A glutamate jutted from a helix of the target, at the edge of an acidic patch where the binder's arginines gathered. The target was a YgiT-type zinc finger protein from Paenibacillus thiaminolyticus, and the binder was a 75-residue helical miniprotein. Every complex described here was modeled, and every binding outcome is a prediction drawn from those models.

Target sequence: MGRKPGRPESDNPKSCIIPETRVTREEYWMIQFKAALFTGGNVAEFIRRAANNYVGDFKLMACAECNSDMTMSPQDESYHMSVSGKQLQVKVHGVPTYVCSHCEEQIVDVKLSAKIEEYIEEEVLYRLNGHDTIPTDIYFNQLIGQQI

Starting binder: NRFTLPEALENLLDQLADMAEDFPYFVREAREGEAAGDERAEGRARRALGMLEDQMAVLRRLIERTIEEMIAEAQ

Backbone model:
């Protein structure tokens, strides 16, 4: 996320950009018509609403140790970073994690883990720059606005 | 419940393929971070690659065991 100098902030500013996404011709027109129908022709608002309401299925996962089913279960995870030589720890509650039903082995999706790290690093630096309190506890369901 | 050996093999191969698709993404993230001088972004991407490599190595071993068990059952 970037800061916009010289501009007053609203209560919930749109200060970040999602990268440009190529779509097919059919997808382009589907999006245009749905925005016309549901968000008054505001394509950006339609995309934001669609993303915020998206609900997907979890992949089937097998335990690498015993080949039993793995179940998606919320787990607490600790994340560490260093700022100016100081070690900081942030606990993230309810991280979606695959847990073996038999032997309790755990696997977190690497893309999810990397994104959580990125979020924490950016949030900590943002708060330090703004002279705010650094979070010690983060709740994953609040980050995505839904229960997992 | 456990999967049958053919089901287990199919699931493990799908998991490995999914993880292999993530590899180029993190390689690109690491290279872009390095080129930009963004040590935090580069470090995150390299840690993700390490996790991915570890998880893929475990899947490969289990695939090998599953194939060996299937061969043994066919005798």
């Amino acid at each position: 996320m970037g800061r916009k100098p010289g501009r007053p902030e609203s209560d919930n500013p749109k200060s970040c950009i999602i990268p440009e996404t190529r779509v097919t011709r059919e997808e382009y027109w589907m999006i245009q018509f749905k925005a016309a129908l549901f968000t008054g022709g505001n394509v950006a608002e339609f995309i934001r609403r669609a993303a915020n309401n998206y609900v997907g299925d979890f992949k089937l996962m097998a335990c690498a140790e015993c080949n039993s089913d793995m179940t998606m279960s919320p787990q607490d995870e600790s994340y560490h970073m260093s700022v100016s030589g100081k070690q900081l720890q942030v606990k993230v509650h309810g991280v979606p994690t695959y847990v073996c039903s038999h032997c309790e082995e755990q696997i977190v999706d690497v893309k999810l883990s990397a994104k959580i790290e990125e979020y924490i690093e950016e949030e900590v630096l943002y708060r330090l720059n703004g002279h705010d309190t650094i979070p010690t506890d983060i709740y994953f369901n609040q980050l995505i606005g839904q229960q997992i | 419940n456990r999967f049958t050996l053919p089901e287990a093999l199919e699931n493990l191969l799908d998991q490995l393929a999914d993880m292999a698709e993530d590899f180029p993404y993190f390689v690109r993230e690491a290279r872009e971070g390095e080129a930009a001088g963004d040590e935090r972004a580069e470090g995150r991407a390299r840690r993700a690659l390490g996790m991915l490599e570890d998880q893929m190595a475990v899947l490969r071993r289990l695939i090998e065991r599953t194939i060996e068990e299937m061969i043994a059952e066919a005798q």

That glutamate was Glu121, and along with Glu117 and Glu118 it faced the binder's second helix. Nearby, the target's Val110, Lys111 and Ala114 offered a surface to pack against, while its loop from Lys59 to Asp69 met the binder's N-terminus and both helices. Each round made replacements in the parent sequence, the best design up to that point.

## Round 1: Arg40 and Gln55

The binder with R40H/Q55M was predicted to be a weaker hit than the parent sequence. On its second helix, Arg40 had rested against the target's Glu121 and hydrogen-bonded to the Ser82 backbone, while Gln55 had bonded to the Val108 backbone. Histidine is shorter than arginine, and methionine cannot donate a hydrogen bond. Either might have mattered, but the variant had no reliable pose to inspect.

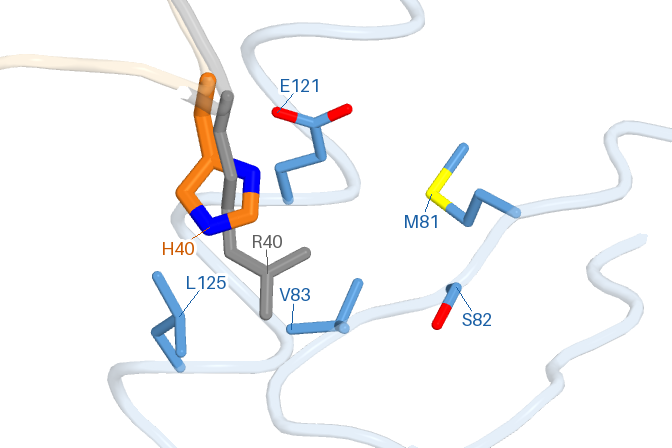
R40H near the target's Ser82 and Glu121, with the old side chain in gray, the new one in orange and target residues in blue. Each close-up shows one of several predicted models, with close polar atoms joined by dashes; only those that persist from model to model count as bonds in the text.

## Round 2: Ala8 and Val58

A8L/V58A was classed as strongly affinity-enhancing in the prediction. On the first helix, Ala8 had only grazed the target's Asn67, and the longer leucine also brushed Ala62 and Cys63. On the second, Ala58 gave up valine's contact with the target's Ala64. The binder's Phe3 and Asn11 gained contacts with Leu60 and Met61, suggesting that the pair let the target loop settle more snugly. Both replacements were carried forward.

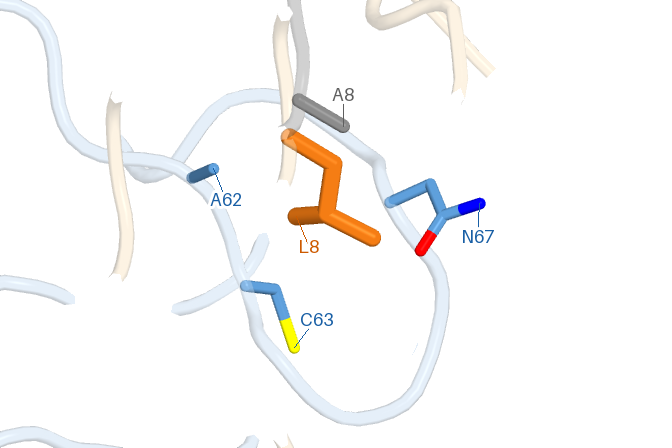
A8L beside the target's Ala62, Cys63 and Asn67.

## Round 3: Asn11 and Asp18

Once N11R/D18S was made, the modeled interaction was undermined. Asn11 had lain against the target's Met61 and Ala62, hydrogen-bonding to the loop's backbone, whereas arginine reached away to form a salt bridge with Asp69. Ser18 reduced the salt bridge with the target's Lys59 to a hydrogen bond. The binder's Phe3 also slipped off Leu60 and Ala62, so the new charge pair apparently did not cover the losses.

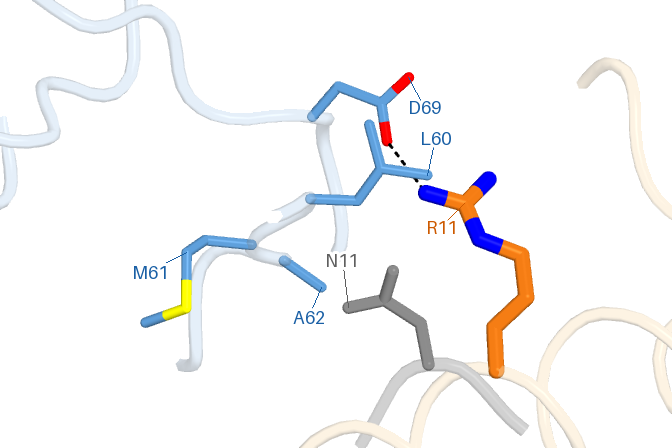
N11R with the target's Leu60, Met61, Ala62 and Asp69.

## Round 4: Asn1 and Arg47

N1E/R47H weakened predicted binding. The terminal Asn1 had made only glancing contact, and glutamate put a negative charge close to the target's Asp69. Arg47 had formed salt bridges with the target's Glu117 and Glu121, while the shorter, mostly neutral histidine kept just a hydrogen bond to Glu117. Both replacements plausibly made a poorer match for an acidic surface.

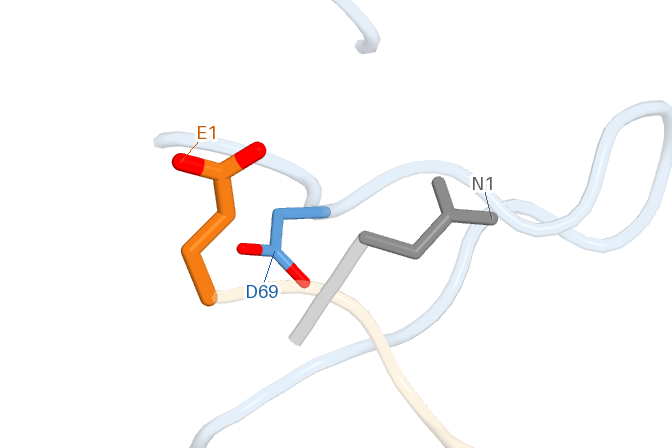
N1E near the target's Asp69, with the old binder laid onto the new pose.

## Round 5: Arg2 and Phe3

R2P/F3M, placed in the parent sequence, shifted computed binding unfavorably. Arg2 had hardly engaged the target, but Phe3 had nestled among its Leu60, Ala62 and the stretch from Asn67 to Asp69. Neither new residue held a steady contact, and the binder's Asn11 lost its backbone hydrogen bonds to the loop. Removing the flat ring was a likely cause, though proline could also have reshaped the tail.

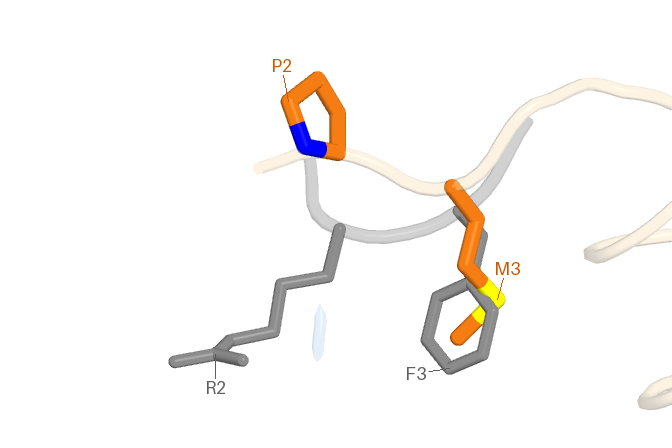
F3M and R2P, with the old binder laid onto the new pose and no target residue close enough to draw.

## Round 6: Leu5 and Leu62

The predicted effect of L5I/L62V was unfavorable. Position 5 had no lasting target contact with either side chain, and Val62 sat against the target's Ala64 as leucine had. Elsewhere, the binder's Phe3 and Asn11 lost part of their hold on the target loop. Beta-branched residues suit helices less well than leucine, which may have contributed, but the direct contacts did not explain the result.

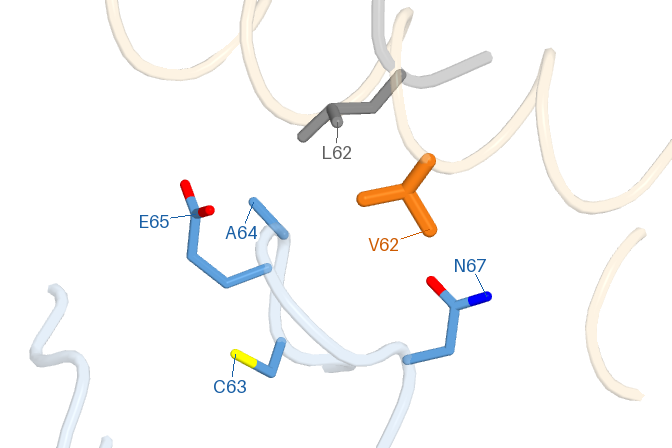
L62V beside the target's Cys63, Ala64, Glu65 and Asn67.

## Round 7: Met51 and Arg65

With M51I/R65F, the binder was modeled as a weaker hit than the parent sequence. Met51 had stretched across the target's Val108 and Val110, while isoleucine only skimmed Val110. Phe65 lost arginine's hydrogen bond to the target's Ala64 backbone and found no substitute. The binder's Gln55 also let go of Val108. Long, flexible side chains seemed better able to reach the target from this helix.

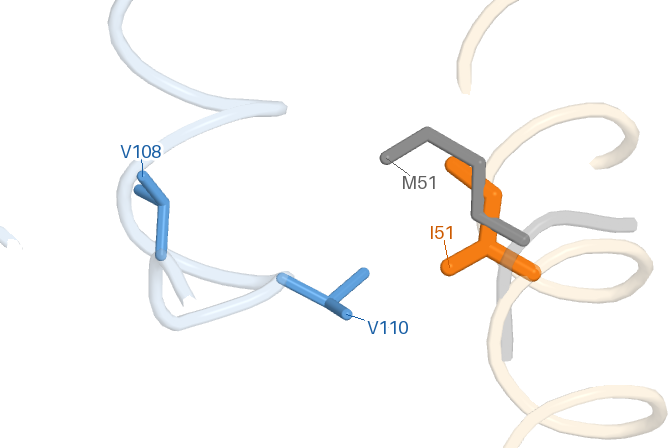
M51I opposite the target's Val108 and Val110.

## Round 8: Arg2 and Pro6

The prediction classed R2N/P6E as affinity-reducing. Arg2's faint contact with the target's Asn67 vanished, and position 6 stayed off the interface. The effect may have been indirect, since the binder's Phe3 came away from Leu60 and Ala62, and Asn11 lost its bond to the Leu60 backbone. Proline at the start of the first helix might have helped orient the tail.

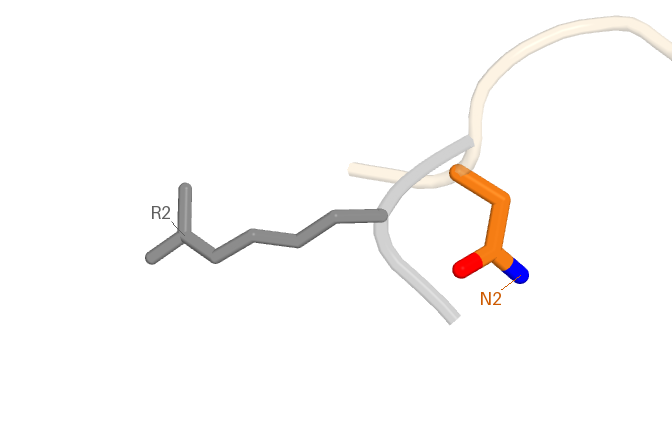
R2N, with the old binder laid onto the new pose and no target residue within drawing range.

## Round 9: Phe23 and Tyr25

Once F23Y/Y25F was made, the predicted interaction was strengthened. The pair effectively moved a hydroxyl group along the first helix. Position 23 made no steady target contact before or after, and Phe25 touched the target's Lys111 more lightly than tyrosine had. Far away, the binder's Arg65 gained a hydrogen bond to the Glu65 backbone. These contacts offered no clear explanation, but both replacements joined the parent sequence.

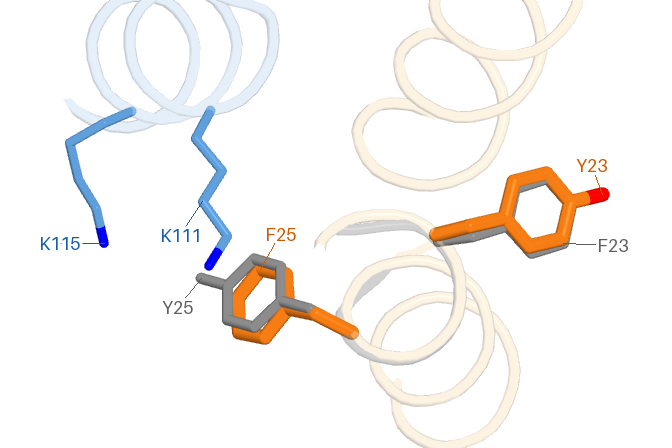
Y25F and F23Y with the target's Lys111 and Lys115.

## Round 10: Phe3 and Gln55

F3R/Q55N sharply weakened modeled binding. Arg3 kept a backbone hydrogen bond to the target's Asn67 and added a salt bridge with Asp69, but abandoned the ring's packing against Leu60 and Ala62. The shorter Asn55 lost glutamine's bond to the target's Val108 backbone, and the binder's Asn11 loosened too. As in round 3, pairing with Asp69 appeared to be poor compensation for close packing on the loop.

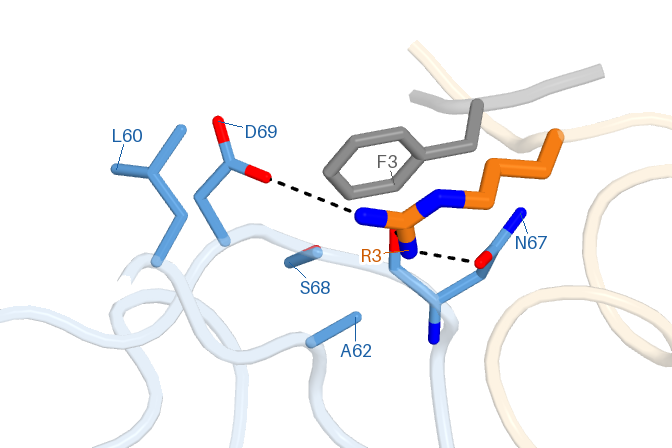
F3R among the target's Leu60, Ala62, Asn67, Ser68 and Asp69.

## Round 11: Phe3 and Arg47

In the parent sequence, F3M/R47A caused a large unfavorable shift in predicted binding. It removed both the ring that lay on the target loop and the charge that paired with the target's Glu117 and Glu121. No dependable pose emerged, so the new contacts could not be read. Disturbing both ends of the interface at once may have left too little to position the binder.

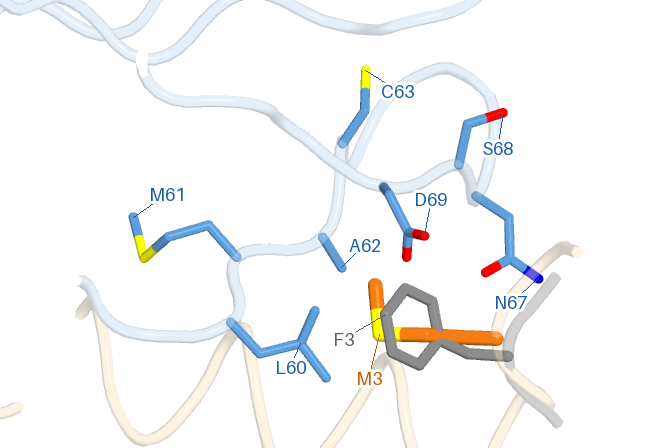
F3M near the target's Leu60 to Cys63 and Asn67 to Asp69, with the variant laid onto the earlier design's pose.

## Round 12: Phe26 and Arg40

The computed effect of F26L/R40Y was strongly unfavorable. Phe26, on the first helix, had covered the target's Val110, Lys111 and Ala114, whereas the smaller leucine scarcely reached Val110. Tyr40 still leaned on the target's Glu121, but lacked arginine's positive charge and its hydrogen bond to the Ser82 backbone. Lost nonpolar coverage and a lost polar anchor could each have contributed.

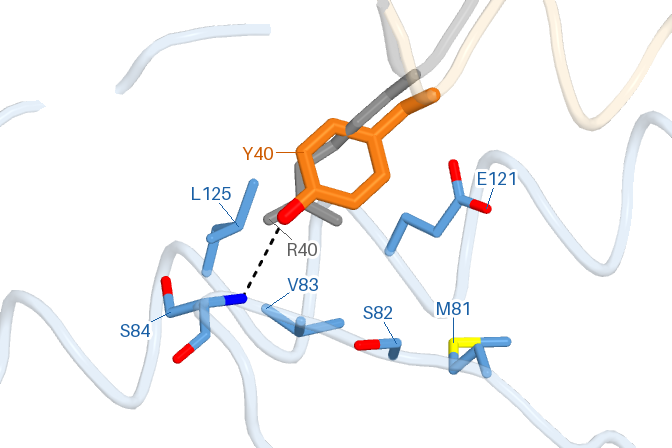
R40Y with the target's Met81 to Ser84, Glu121 and Leu125.

## Round 13: Asn11 and Leu62

The binder with N11L/L62A was a stronger predicted hit than the parent sequence. Leu11 gave up asparagine's hydrogen bonds to the target backbone and instead packed along Leu60, Met61 and Ala62, a nonpolar stretch that plausibly suited it. The binder's own new Ala62 still met the target's Ala64, though no longer Glu65. Both replacements were kept, and their separate contributions remained unknown.

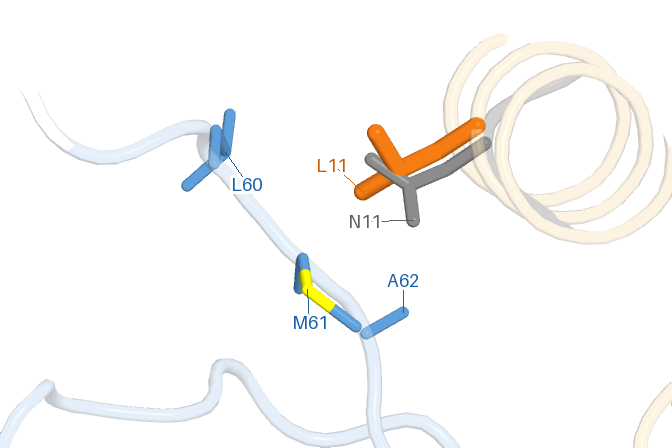
N11L against the target's Leu60, Met61 and Ala62.

## Round 14: Leu8 and Leu59

L8F/L59R was classed as roughly affinity-neutral in the model. Leu8 had rested on the target's Asn67, and phenylalanine extended over Ala62, Cys63 and Ala64 as well. Leu59 had just grazed Ala64, while arginine hydrogen-bonded to the target's Ala62 backbone. The binder's Gln15 lost its bond to that same backbone, so gains and losses may have canceled. The parent sequence stayed unchanged.

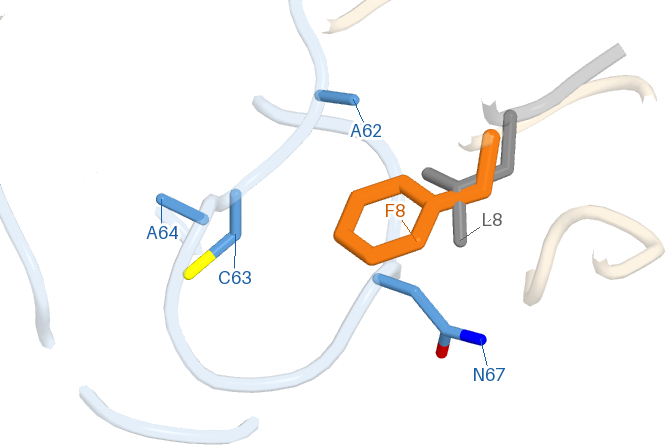
L8F beside the target's Ala62, Cys63, Ala64 and Asn67.

## Round 15: Leu52 and Ala62

Once L52V/A62F was made, the computed interaction was undermined. On the second helix, Val52 touched the target's Val110 as leucine had, and Phe62 reached only Ala64, just like alanine. The binder's Met51 moved from Ser113 toward Val108. The added ring found no new partner, but the contacts left the decline largely unexplained.

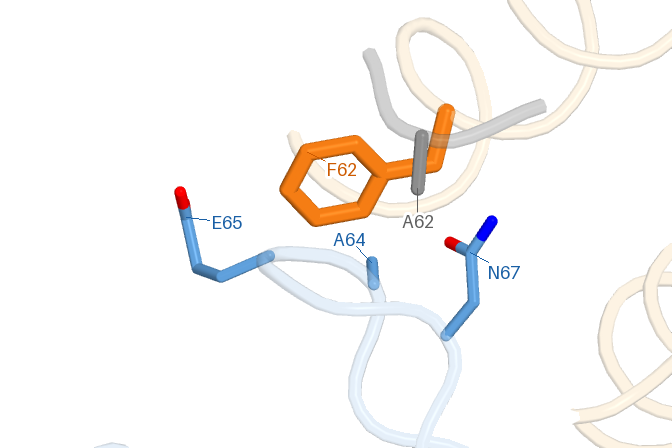
A62F near the target's Ala64, Glu65 and Asn67.

## Round 16: Asp18 and Gln55

D18E/Q55N left predicted binding about where it was. Glu18 preserved the salt bridge with the target's Lys59, suggesting that either acid could serve. Gln55 by now only brushed the target around Ile107 and Val110, and asparagine did much the same. Unlike in round 10, it had no hydrogen bond to lose. Neither replacement was adopted.

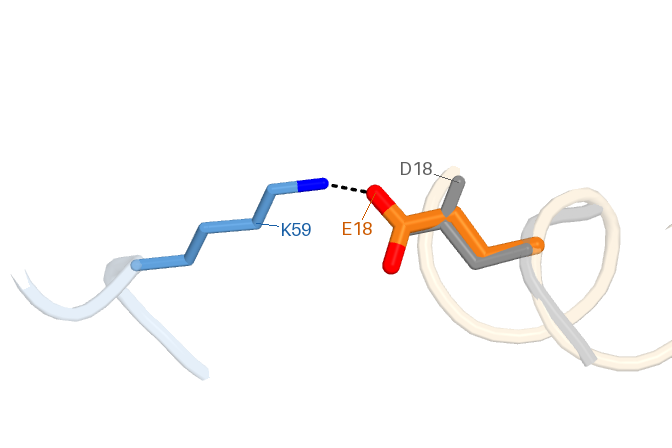
D18E facing the target's Lys59.

## Round 17: Leu8 and Arg44

Placed in the parent sequence, L8V/R44E shifted predicted binding far in the unfavorable direction. Arg44 had lain along the target's Glu117 and Glu118 and formed a salt bridge with Glu121, while Leu8 had met Asn67. The variant could not be placed with confidence. Charge repulsion in the acidic patch was the obvious suspect, although valine's shorter reach may have added to it.

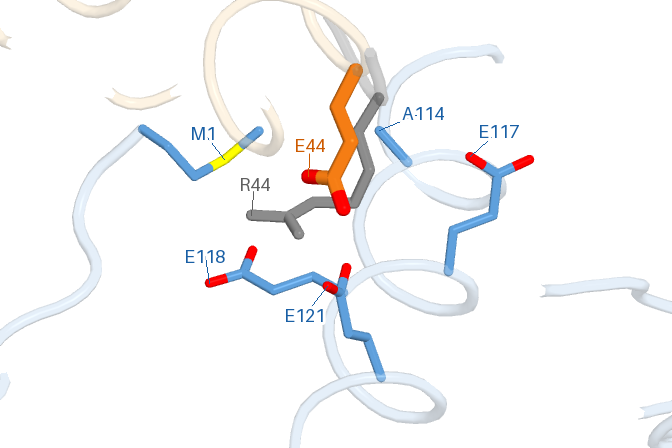
R44E with the target's Met1, Ala114, Glu117, Glu118 and Glu121.

## The resulting design

The best design came from round 13 and carried A8L/N11L/F23Y/Y25F/V58A/L62A. It had a confidently modeled interface and was predicted to bind far better than the starting binder.

Final sequence: NRFTLPELLELLLDQLADMAEDYPFFVREAREGEAAGDERAEGRARRALGMLEDQMAALRRAIERTIEEMIAEAQ

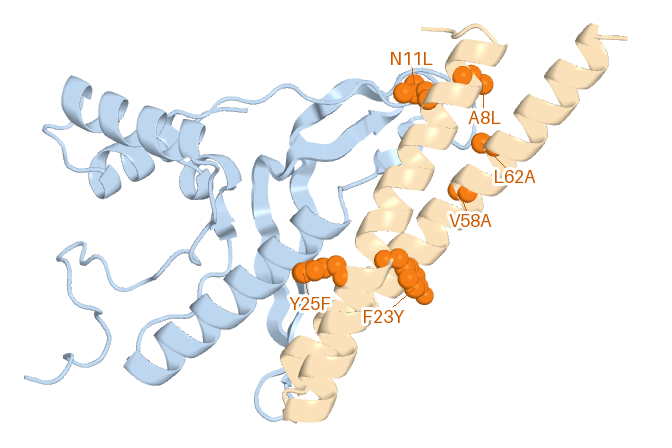
The whole final complex, with the target in pale blue, the binder in pale orange and side chains that differ from the start as orange spheres.

## What the target wanted

Because replacements came in pairs, these preferences are inferences. Along the target loop, the predictions favored nonpolar packing: an aromatic ring at binder position 3, leucine at 11, and leucine or perhaps phenylalanine at 8. Alanine was enough at 58 and 62. Around the target's Val110, they favored keeping the binder's broad Phe26 and flexible Met51, with Leu52 alongside.

The predictions also favored matching charges, with arginines at binder positions 40, 44 and 47 facing the patch around Glu121, and an acid at 18 for Lys59. The final model retained the binder's Asp22 paired with Lys111, and its Gln15 and Arg65 hydrogen-bonded to the loop's backbone. The changes to avoid, by these predictions, were stripping arginines from the acidic patch, placing negative charge near that patch or Asp69, and trading packing on the loop for a salt bridge at its edge.